Designing an antibody against an MTH1187 family protein

The target is an MTH1187 family thiamine-binding protein from Ignisphaera aggregans. Its site is a largely helical surface, rich in charged side chains and bordered by loops. The binder is an antibody Fv.

Target sequence: MAIILELKVIPIGTSTTSLSSYIARVVESIARKGYSYILGPMGTVIEINTLDEVSLIVEDVVKCMREQGVDRVLIHVYIDVRFDKDMKPLDKVKSVEEKLKV

Starting antibody: VH: QVQLVQSGAEVKKPGSSVKVSCKASGGSFISPLSIISWVRQAPGQGLEWMGGIPSNNGTTNYAQKFQGRVTITADESTSTAYMELSSLRSEDTAVYYCARYDYRTEEEVWGQGTTVTVSS VL: DIQMTQSPSSVSTSVGDRVTITCRASQDVSYFLAWYQQKPGKAPKLLIYDAKYLQSGVPSRFSGSGSGTDFTLTISTLQPEDFATYYCQQNLNLVYTFGGGTKVDIK

In silico complex, binder last:
């Protein structure tokens, strides 16, 4: 089973900081946990292992916004689940050759 | 509850290598969204973070001080993590700890520590 | 690597006193800061995660505050079991760093 999460975070009512600084904090909260992700112009795509991680990521976003003084945030979550594919990042992560992007 | 059990104390000569194991007992140490860290403490000194391996992608990360001398690995089939430190010096005499932090529960478990003595 | 400067390095104090320990990061670490307690001969114990949240089972006399670069651990009313060494740790990225430690001793 392969699970892809697409996350769009829209801070509402921010007055001083560009959207990019708020998004950077969100990306930090994801990256620090070792997630594979792709930051795009319309959102962040994240590879996850289990569906219960969706709530954890959403809670991280909310916490991240509150710590930056954001009073209101809109969060869009799209989930793509493939039952016909068994991607297990943890099973493959010991390989040295997979470090193409770092 | 998961417990981390480390391999026993070792006495090593300068220039050699040491490999410390850290085995999860009472369950798998591989839990979604966790990290295994290795931390050392020389006698009378503070804590030094050496490196870690997150469970979800297995990409190891090392403190700059240890880059090139330390190798951290994990074997999911045996629920065991390893830390190997090469080119040992007397300054590497320390207690070496493994620790697992679970991002889902915010819980952290430490191994009992492994004393490594490097003597000439 | 992000450097953590912890102060004071030691404090002599009495049961019942208020103890304040500070930690400064060399760069902004957001709220990704933990506090640890260590007693002689034992592994460290996590007290506070994400700057201010108490670990399960940690007494409410412990509190954490701060964000960005400056963080504080406070013990409001020191108990006999609180004599120990305390460490901060930044965990913003996958390369963590401990502070130098603060030894809290009986006066």
């Amino acid at each position: 089973m392969a699970i892809i999460l697409e996350l769009k975070v829209i801070p509402i009512g921010t007055s001083t900081t560009s959207l990019s600084s708020y998004i950077a904090r969100v990306v930090e909260s994801i990256a620090r946990k070792g997630y594979s992700y792709i930051l795009g112009p319309m959102g962040t795509v994240i590879e996850i292992n289990t569906l219960d991680e969706v709530s954890l990521i959403v809670e991280d976003v909310v916490k991240c916004m509150r710590e930056q003084g954001v009073d209101r945030v809109l969060i869009h979550v799209y989930i793509d689940v493939r039952f016909d594919k068994d991607m297990k990042p943890l099973d493959k992560v010991k390989s040295v050759e997979e470090k193409l992007k770092v | 509850q998961v417990q981390l059990v480390q391999s026993g104390a070792e006495v090593k000569k300068p220039g050699s290598s040491v490999k410390v194991s850290c085995k999860a007992s009472g369950g798998s140490f591989i839990s979604p969204l966790s990290i295994i860290s290795w931390v050392r403490q020389a006698p009378g000194q503070g804590l030094e973070w050496m490196g870690g391996i997150p469970s979800n992608n297995g990409t190891t990360n090392y403190a700059q001080k240890f880059q090139g001398r330390v190798t951290i690995t994990a074997d999911e089939s045996t629920s065991t993590a390893y830390m190997e430190l090469s080119s040992l010096r007397s300054e590497d005499t320390a207690v070496y700890y493994c620790a697992r932090y679970d991002y889902r529960t915010e819980e952290e478990v430490w191994g009992q520590g492994t004393t490594v003595t490097v003597s000439s | 690597d992000i450097q953590m400067t912890q102060s004071p390095s030691s404090v002599s104090t009495s049961v019942g006193d208020r103890v304040t320990i500070t930690c400064r990061a060399s760069q902004d670490v957001s709220y990704f800061l933990a506090w640890y307690q260590q007693k002689p001969g034992k592994a460290p114990k996590l007290l506070i995660y994400d700057a201010k949240y108490l670990q399960s089972g940690v007494p409410s006399r412990f509190s954490g505050s701060g964000s960005g670069t400056d963080f504080t651990l406070t013990i409001s009313t020191l108990q006999p079991e609180d004599f120990a060494t305390y460490y901060c740790q930044q965990n913003l990225n996958l390369v963590y760093t401990f502070g130098g430690g603060t030894k809290v001793d009986i006066k």

Antibody residues carry H: for the heavy chain or L: for the light, numbered sequentially along each chain; target residues have no prefix. Every structure here is predicted, and every effect comes from comparing those predictions rather than from measurement. Each design is built on and judged against the best so far, called the incumbent.

1. In CDR-L1, L:Tyr31 rests against Lys63, Cys64 and Glu67. How does isoleucine in its place alter the interaction? The predicted interaction is greatly diminished. No reliable pose emerges, but a short, branched side chain probably cannot cover this stretch of helix as the ring does. The starting design remains the incumbent.

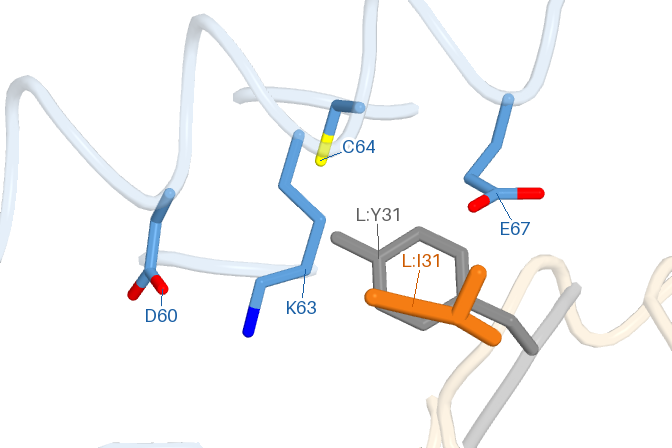
Isoleucine in place of L:Tyr31 near Lys63, Cys64 and Glu67, with the old side chain gray, the new one orange and target residues blue. Throughout, dashed lines are the polar contacts of just the one model drawn; the text goes by what most predictions agree on, which may be fewer bonds.

2. L:Asp50, in CDR-L2, forms a salt bridge with Lys63. Is tyrosine in its place beneficial, detrimental or neutral? Strongly detrimental, by prediction, and it is discarded. The antibody's placement becomes uncertain, plausibly because a bulky, uncharged ring cannot balance the lysine's positive charge.

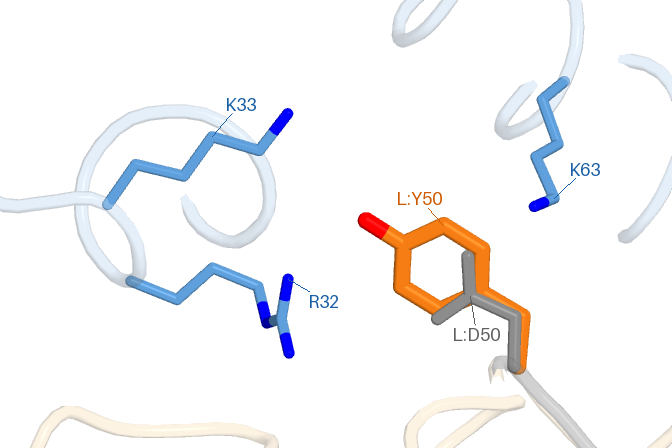
Tyrosine in place of L:Asp50, overlaid on the incumbent's pose near Arg32, Lys33 and Lys63.

3. H:Arg104, in CDR-H3, pairs with the charge of Asp52 and leans on Leu56. Is glycine in its place an improvement or a regression? A large predicted regression, so arginine stays. The complex is left poorly defined. Glycine removes the whole side chain and may loosen the loop, and either could account for the loss.

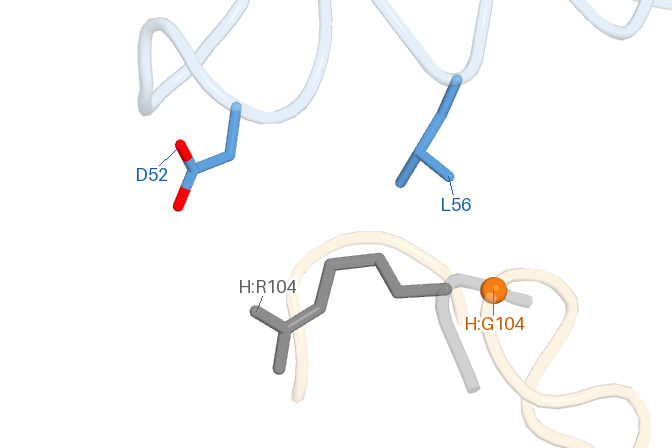
Glycine in place of H:Arg104, beside Asp52 and Leu56.

4. H:Asn57 in CDR-H2 touches Gly34 and hydrogen-bonds to its backbone, while L:Leu92 in CDR-L3 lies against Glu28. What do serine in place of H:Asn57 and methionine in place of L:Leu92 do to the interaction? They leave the modelled interaction about the same, and neither is kept. Serine only grazes Gly34, while methionine still meets Glu28. Both positions may be tolerant, though opposing effects could also cancel.

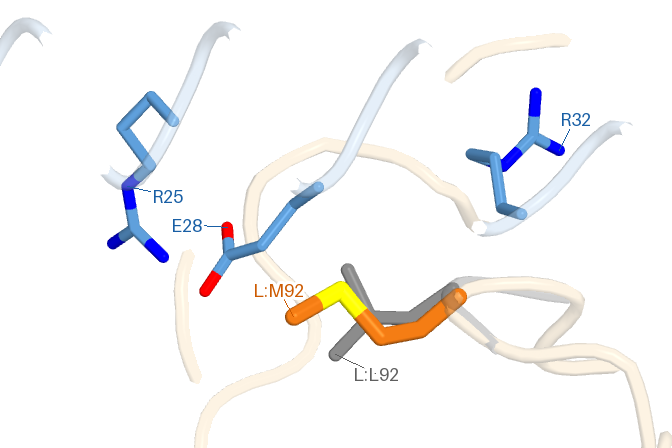
Methionine in place of L:Leu92, near Arg25, Glu28 and Arg32.

5. Is valine in place of L:Tyr31, the ring over Lys63, Cys64 and Glu67, beneficial, detrimental or neutral? It is predicted to be highly detrimental, and tyrosine is retained. There is no dependable pose to inspect, but valine, smaller still than isoleucine, presumably lacks the reach for this patch.

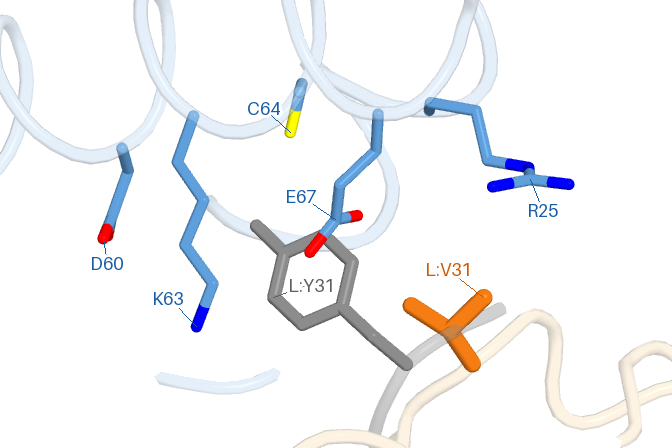
Valine in place of L:Tyr31, with Lys63, Cys64 and Glu67.

6. L:Ser30, in CDR-L1, touches Arg25. Does lysine in its place improve on the incumbent or fall behind it? It falls far behind in predicted binding and is dropped. The docking becomes unreliable; one possible cause is the added positive charge beside an arginine.

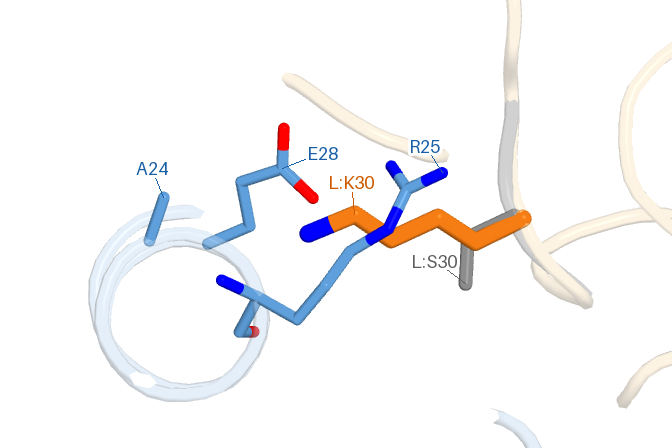
Lysine in place of L:Ser30, overlaid on the incumbent's pose near Ala24, Arg25 and Glu28.

7. H:Thr59 in CDR-H2 has no consistent target contact, whereas L:Ser30 meets Arg25. How do asparagine in place of H:Thr59 and glutamate in place of L:Ser30 alter the interaction? The computed interaction is sharply diminished, and both are rejected. No clear pose results. Glutamate might seem a natural partner for Arg25, but with the mutations made together, the loss cannot be assigned to either.

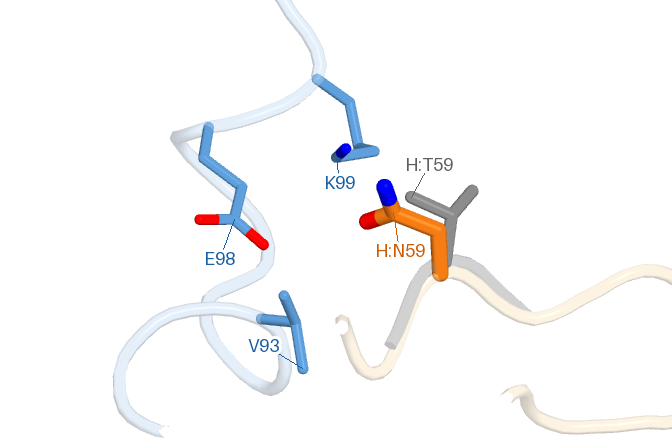
Asparagine in place of H:Thr59, overlaid on the incumbent's pose with Val93, Glu98 and Lys99.

8. L:Phe32 in CDR-L1 sits against Ser29 and Arg32, and L:Asp50 pairs with Lys63. Are valine in place of L:Phe32 and isoleucine in place of L:Asp50 beneficial, detrimental or neutral? Together they are severely detrimental in the prediction, and neither is adopted. The antibody cannot be placed with confidence. Losing the salt bridge may suffice, as design 2 suggests, so the cost of removing the ring is unknown.

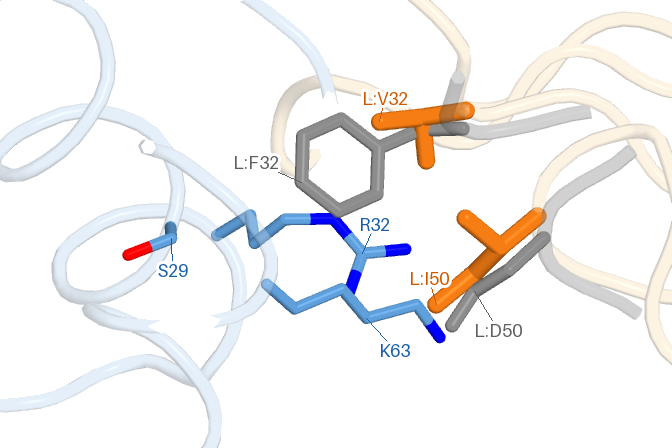
Valine in place of L:Phe32 and isoleucine in place of L:Asp50, near Ser29, Arg32 and Lys63.

9. H:Ile53, in CDR-H2, makes no lasting contact with the target. Is aspartate in its place an improvement or a regression? A predicted regression, so isoleucine stays. Aspartate finds no steady partner either, and H:Leu33 loses touch with Tyr35. The effect looks indirect: a charge at this hydrophobic position may disturb the support for nearby loops.

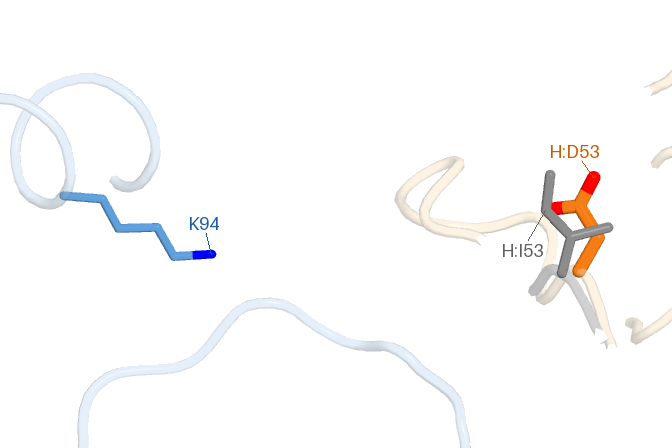
Aspartate in place of H:Ile53, shown with Lys94.

10. L:Tyr53, in CDR-L2, lies along Lys63. How does phenylalanine in its place change the interaction? The predicted interaction is diminished, and the incumbent stands. The new ring touches Lys63 and Glu67, but L:Tyr31 loses its contact with Lys63. The missing hydroxyl may help arrange the rings around that lysine.

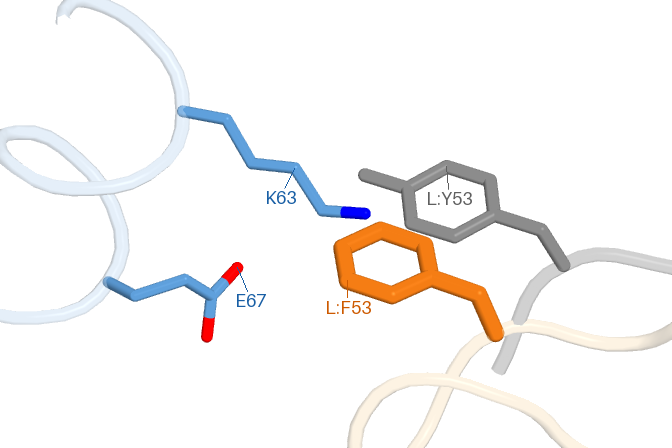
Phenylalanine in place of L:Tyr53, beside Lys63 and Glu67.

11. H:Leu33, in CDR-H1, nestles against Tyr35 and Leu56. Is valine in its place beneficial, detrimental or neutral? Beneficial, as modelled, and this design becomes the incumbent. Valine keeps both contacts and adds Lys33 and Glu53. A more compact hydrophobic side chain probably lets the loop sit closer.

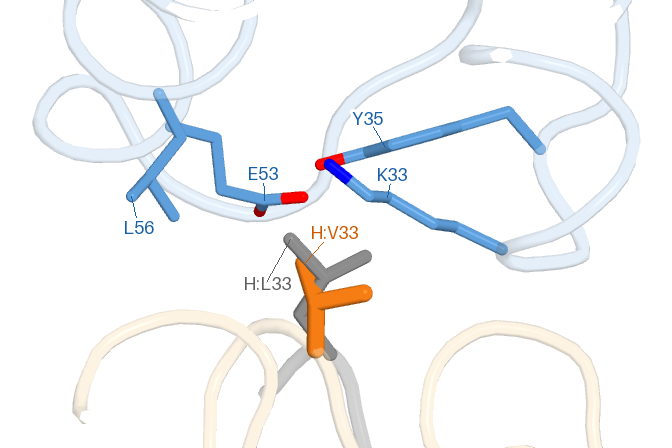
Valine in place of H:Leu33, among Lys33, Tyr35, Glu53 and Leu56.

12. With H:Val33 present, L:Tyr31 still covers Lys63, Cys64 and Glu67. Is isoleucine in its place an improvement or a regression on this background? A predicted regression, though milder than in design 1, and it is not kept. Isoleucine merely brushes Lys63 and Glu67. At Arg25, L:Asp28 loses its salt bridge and L:Ser30 trades packing for a hydrogen bond, suggesting that the tyrosine also positions its loop.

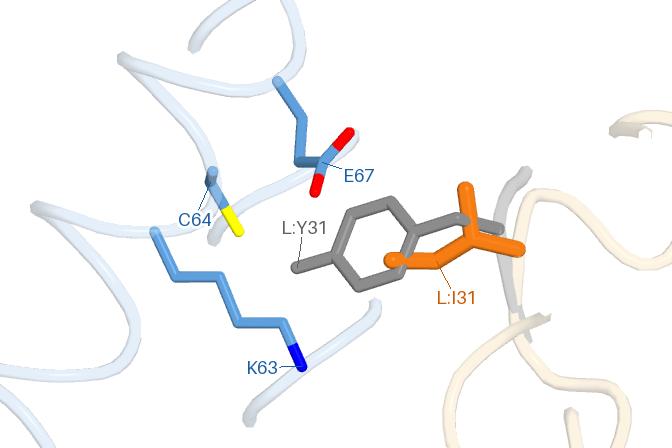
Isoleucine in place of L:Tyr31, facing Lys63, Cys64 and Glu67.

13. In the incumbent, H:Pro54 of CDR-H2 rests on Gly34. What does valine in its place do to the interaction? The computed interaction is diminished, so proline remains. Valine scarcely reaches Lys33 and Gly34. H:Asn56 loses its hydrogen bond to the Lys33 backbone, and both it and L:Leu94 come away from Gly34. Proline's rigidity likely shapes CDR-H2 to fit here.

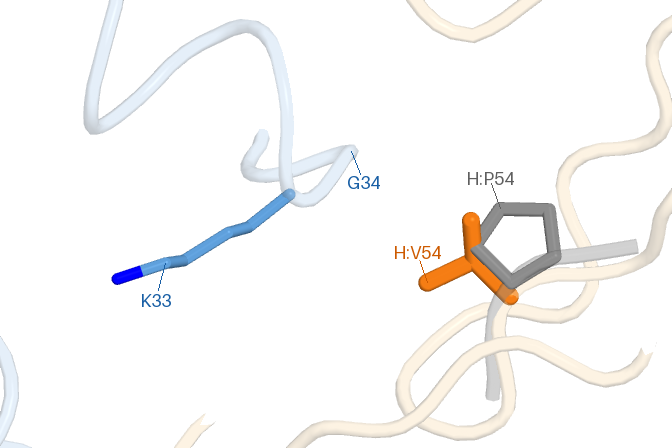
Valine in place of H:Pro54, beside Lys33 and Gly34.

14. Is proline in place of L:Asp50, the salt-bridge partner of Lys63, beneficial, detrimental or neutral? It is expected to be very detrimental and is set aside. No trustworthy pose remains. Proline may strain the backbone, but loss of the negative charge, common to every replacement tried here, is the simpler explanation.

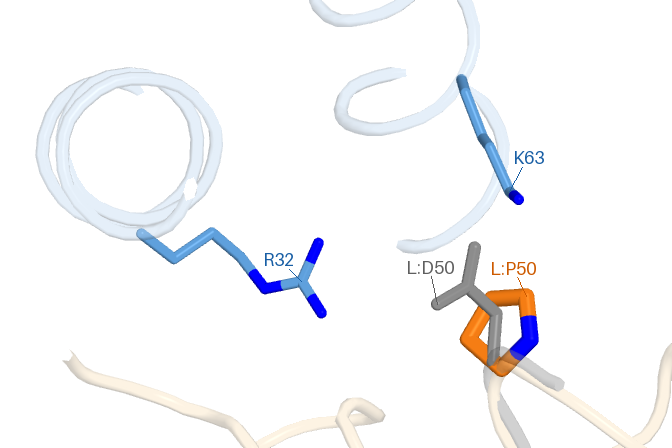
Proline in place of L:Asp50, overlaid on the incumbent's pose near Arg32 and Lys63.

15. L:Leu94, in CDR-L3, contacts Arg32 and Gly34 in the incumbent. Is alanine in its place an improvement or a regression? A large regression in predicted binding, so leucine stays. Alanine appears too short to hold any steady contact. L:Asp50 gains a salt bridge with Arg32, which evidently does not compensate.

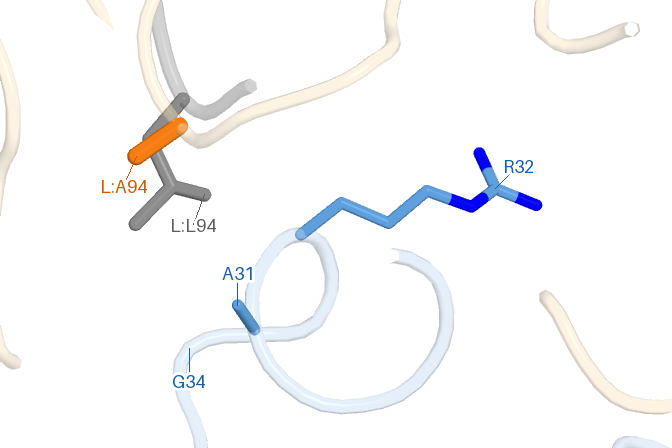
Alanine in place of L:Leu94, near Ala31, Arg32 and Gly34.

16. L:Phe32 presses against Ser29 and Arg32. How does tyrosine in its place alter the interaction? The predicted interaction is enhanced, and the mutation joins H:Val33 in the incumbent. Tyrosine touches the same residues, so the contacts do not explain the gain, although a hydroxyl may suit these polar surroundings.

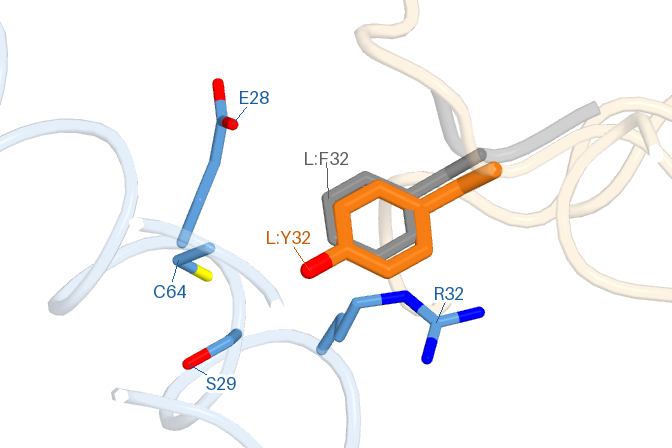
Tyrosine in place of L:Phe32, with Glu28, Ser29, Arg32 and Cys64.

17. H:Tyr103 in CDR-H3 lies on Lys33 and, in the incumbent, hydrogen-bonds to the Arg32 backbone; L:Ser30 touches Arg25. Is phenylalanine in place of both beneficial, detrimental or neutral? Beneficial, by prediction, and both mutations are carried forward. H:Phe103 keeps Lys33 without the hydrogen bond, while L:Phe30 spans Arg25, Cys64, Glu67 and Gln68. Elsewhere, H:Asn56 loses a backbone hydrogen bond to Asn49, and L:Leu94 leaves Gly34. The uncharged ring of L:Phe30 may fit between the helices as lysine and glutamate would not, but neither mutation can be credited alone.

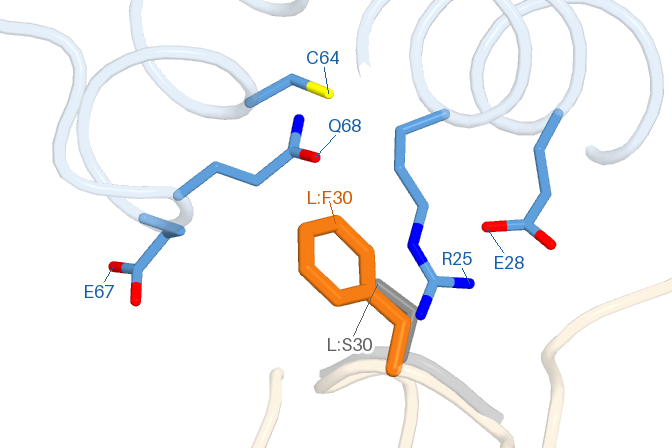
Phenylalanine in place of L:Ser30, among Arg25, Cys64, Glu67 and Gln68.

Which design is best overall? Design 17, carrying H:Val33, H:Phe103, L:Phe30 and L:Tyr32. Its interface is modelled with confidence, and its predicted binding is far better than that of the starting antibody.

Final antibody: VH: QVQLVQSGAEVKKPGSSVKVSCKASGGSFISPVSIISWVRQAPGQGLEWMGGIPSNNGTTNYAQKFQGRVTITADESTSTAYMELSSLRSEDTAVYYCARYDFRTEEEVWGQGTTVTVSS VL: DIQMTQSPSSVSTSVGDRVTITCRASQDVFYYLAWYQQKPGKAPKLLIYDAKYLQSGVPSRFSGSGSGTDFTLTISTLQPEDFATYYCQQNLNLVYTFGGGTKVDIK

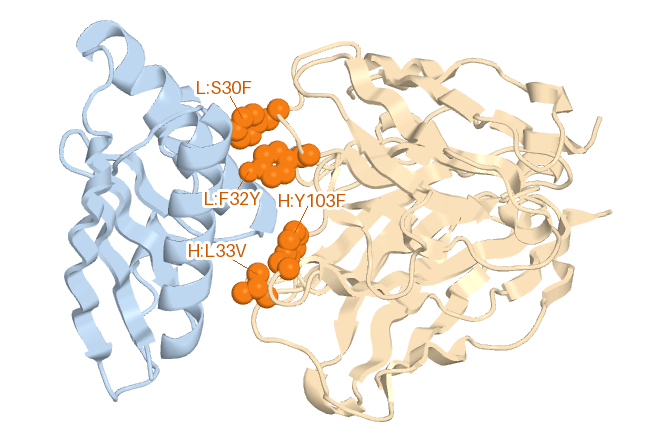
The whole final complex, with the target pale blue, the antibody pale orange and side chains that differ from the start as orange spheres.

What does this target want from a binder? Along the helix bearing Lys63 and Glu67, the predictions favor complementary charges flanked by rings: L:Asp50 for Lys63, with tyrosines at L:31 and L:53. Around Arg32, they favor tyrosine at L:32 and the reach of leucine at L:94. L:Asp28 with Arg25, L:Lys52 with Glu67 and L:Asn91 with Arg32 add polar contacts, though no mutation tests them.

On the heavy chain, they favor compact, hydrophobic valine at H:33 against Tyr35 and Leu56, proline at H:54 over Gly34, and isoleucine beside it at H:53. Phenylalanines at H:103 and L:30 are favored as a pair. Arginine is much preferred to glycine at H:104 in the starting design, although it is not among the final contacts.

What should be avoided? The predictions disfavor removing the charge at L:50, putting branched aliphatic residues at L:31, dropping the hydroxyl at L:53, trimming L:94 to alanine and introducing aspartate at H:53. Charge at L:30 also looks risky, clearly for lysine and less certainly for glutamate.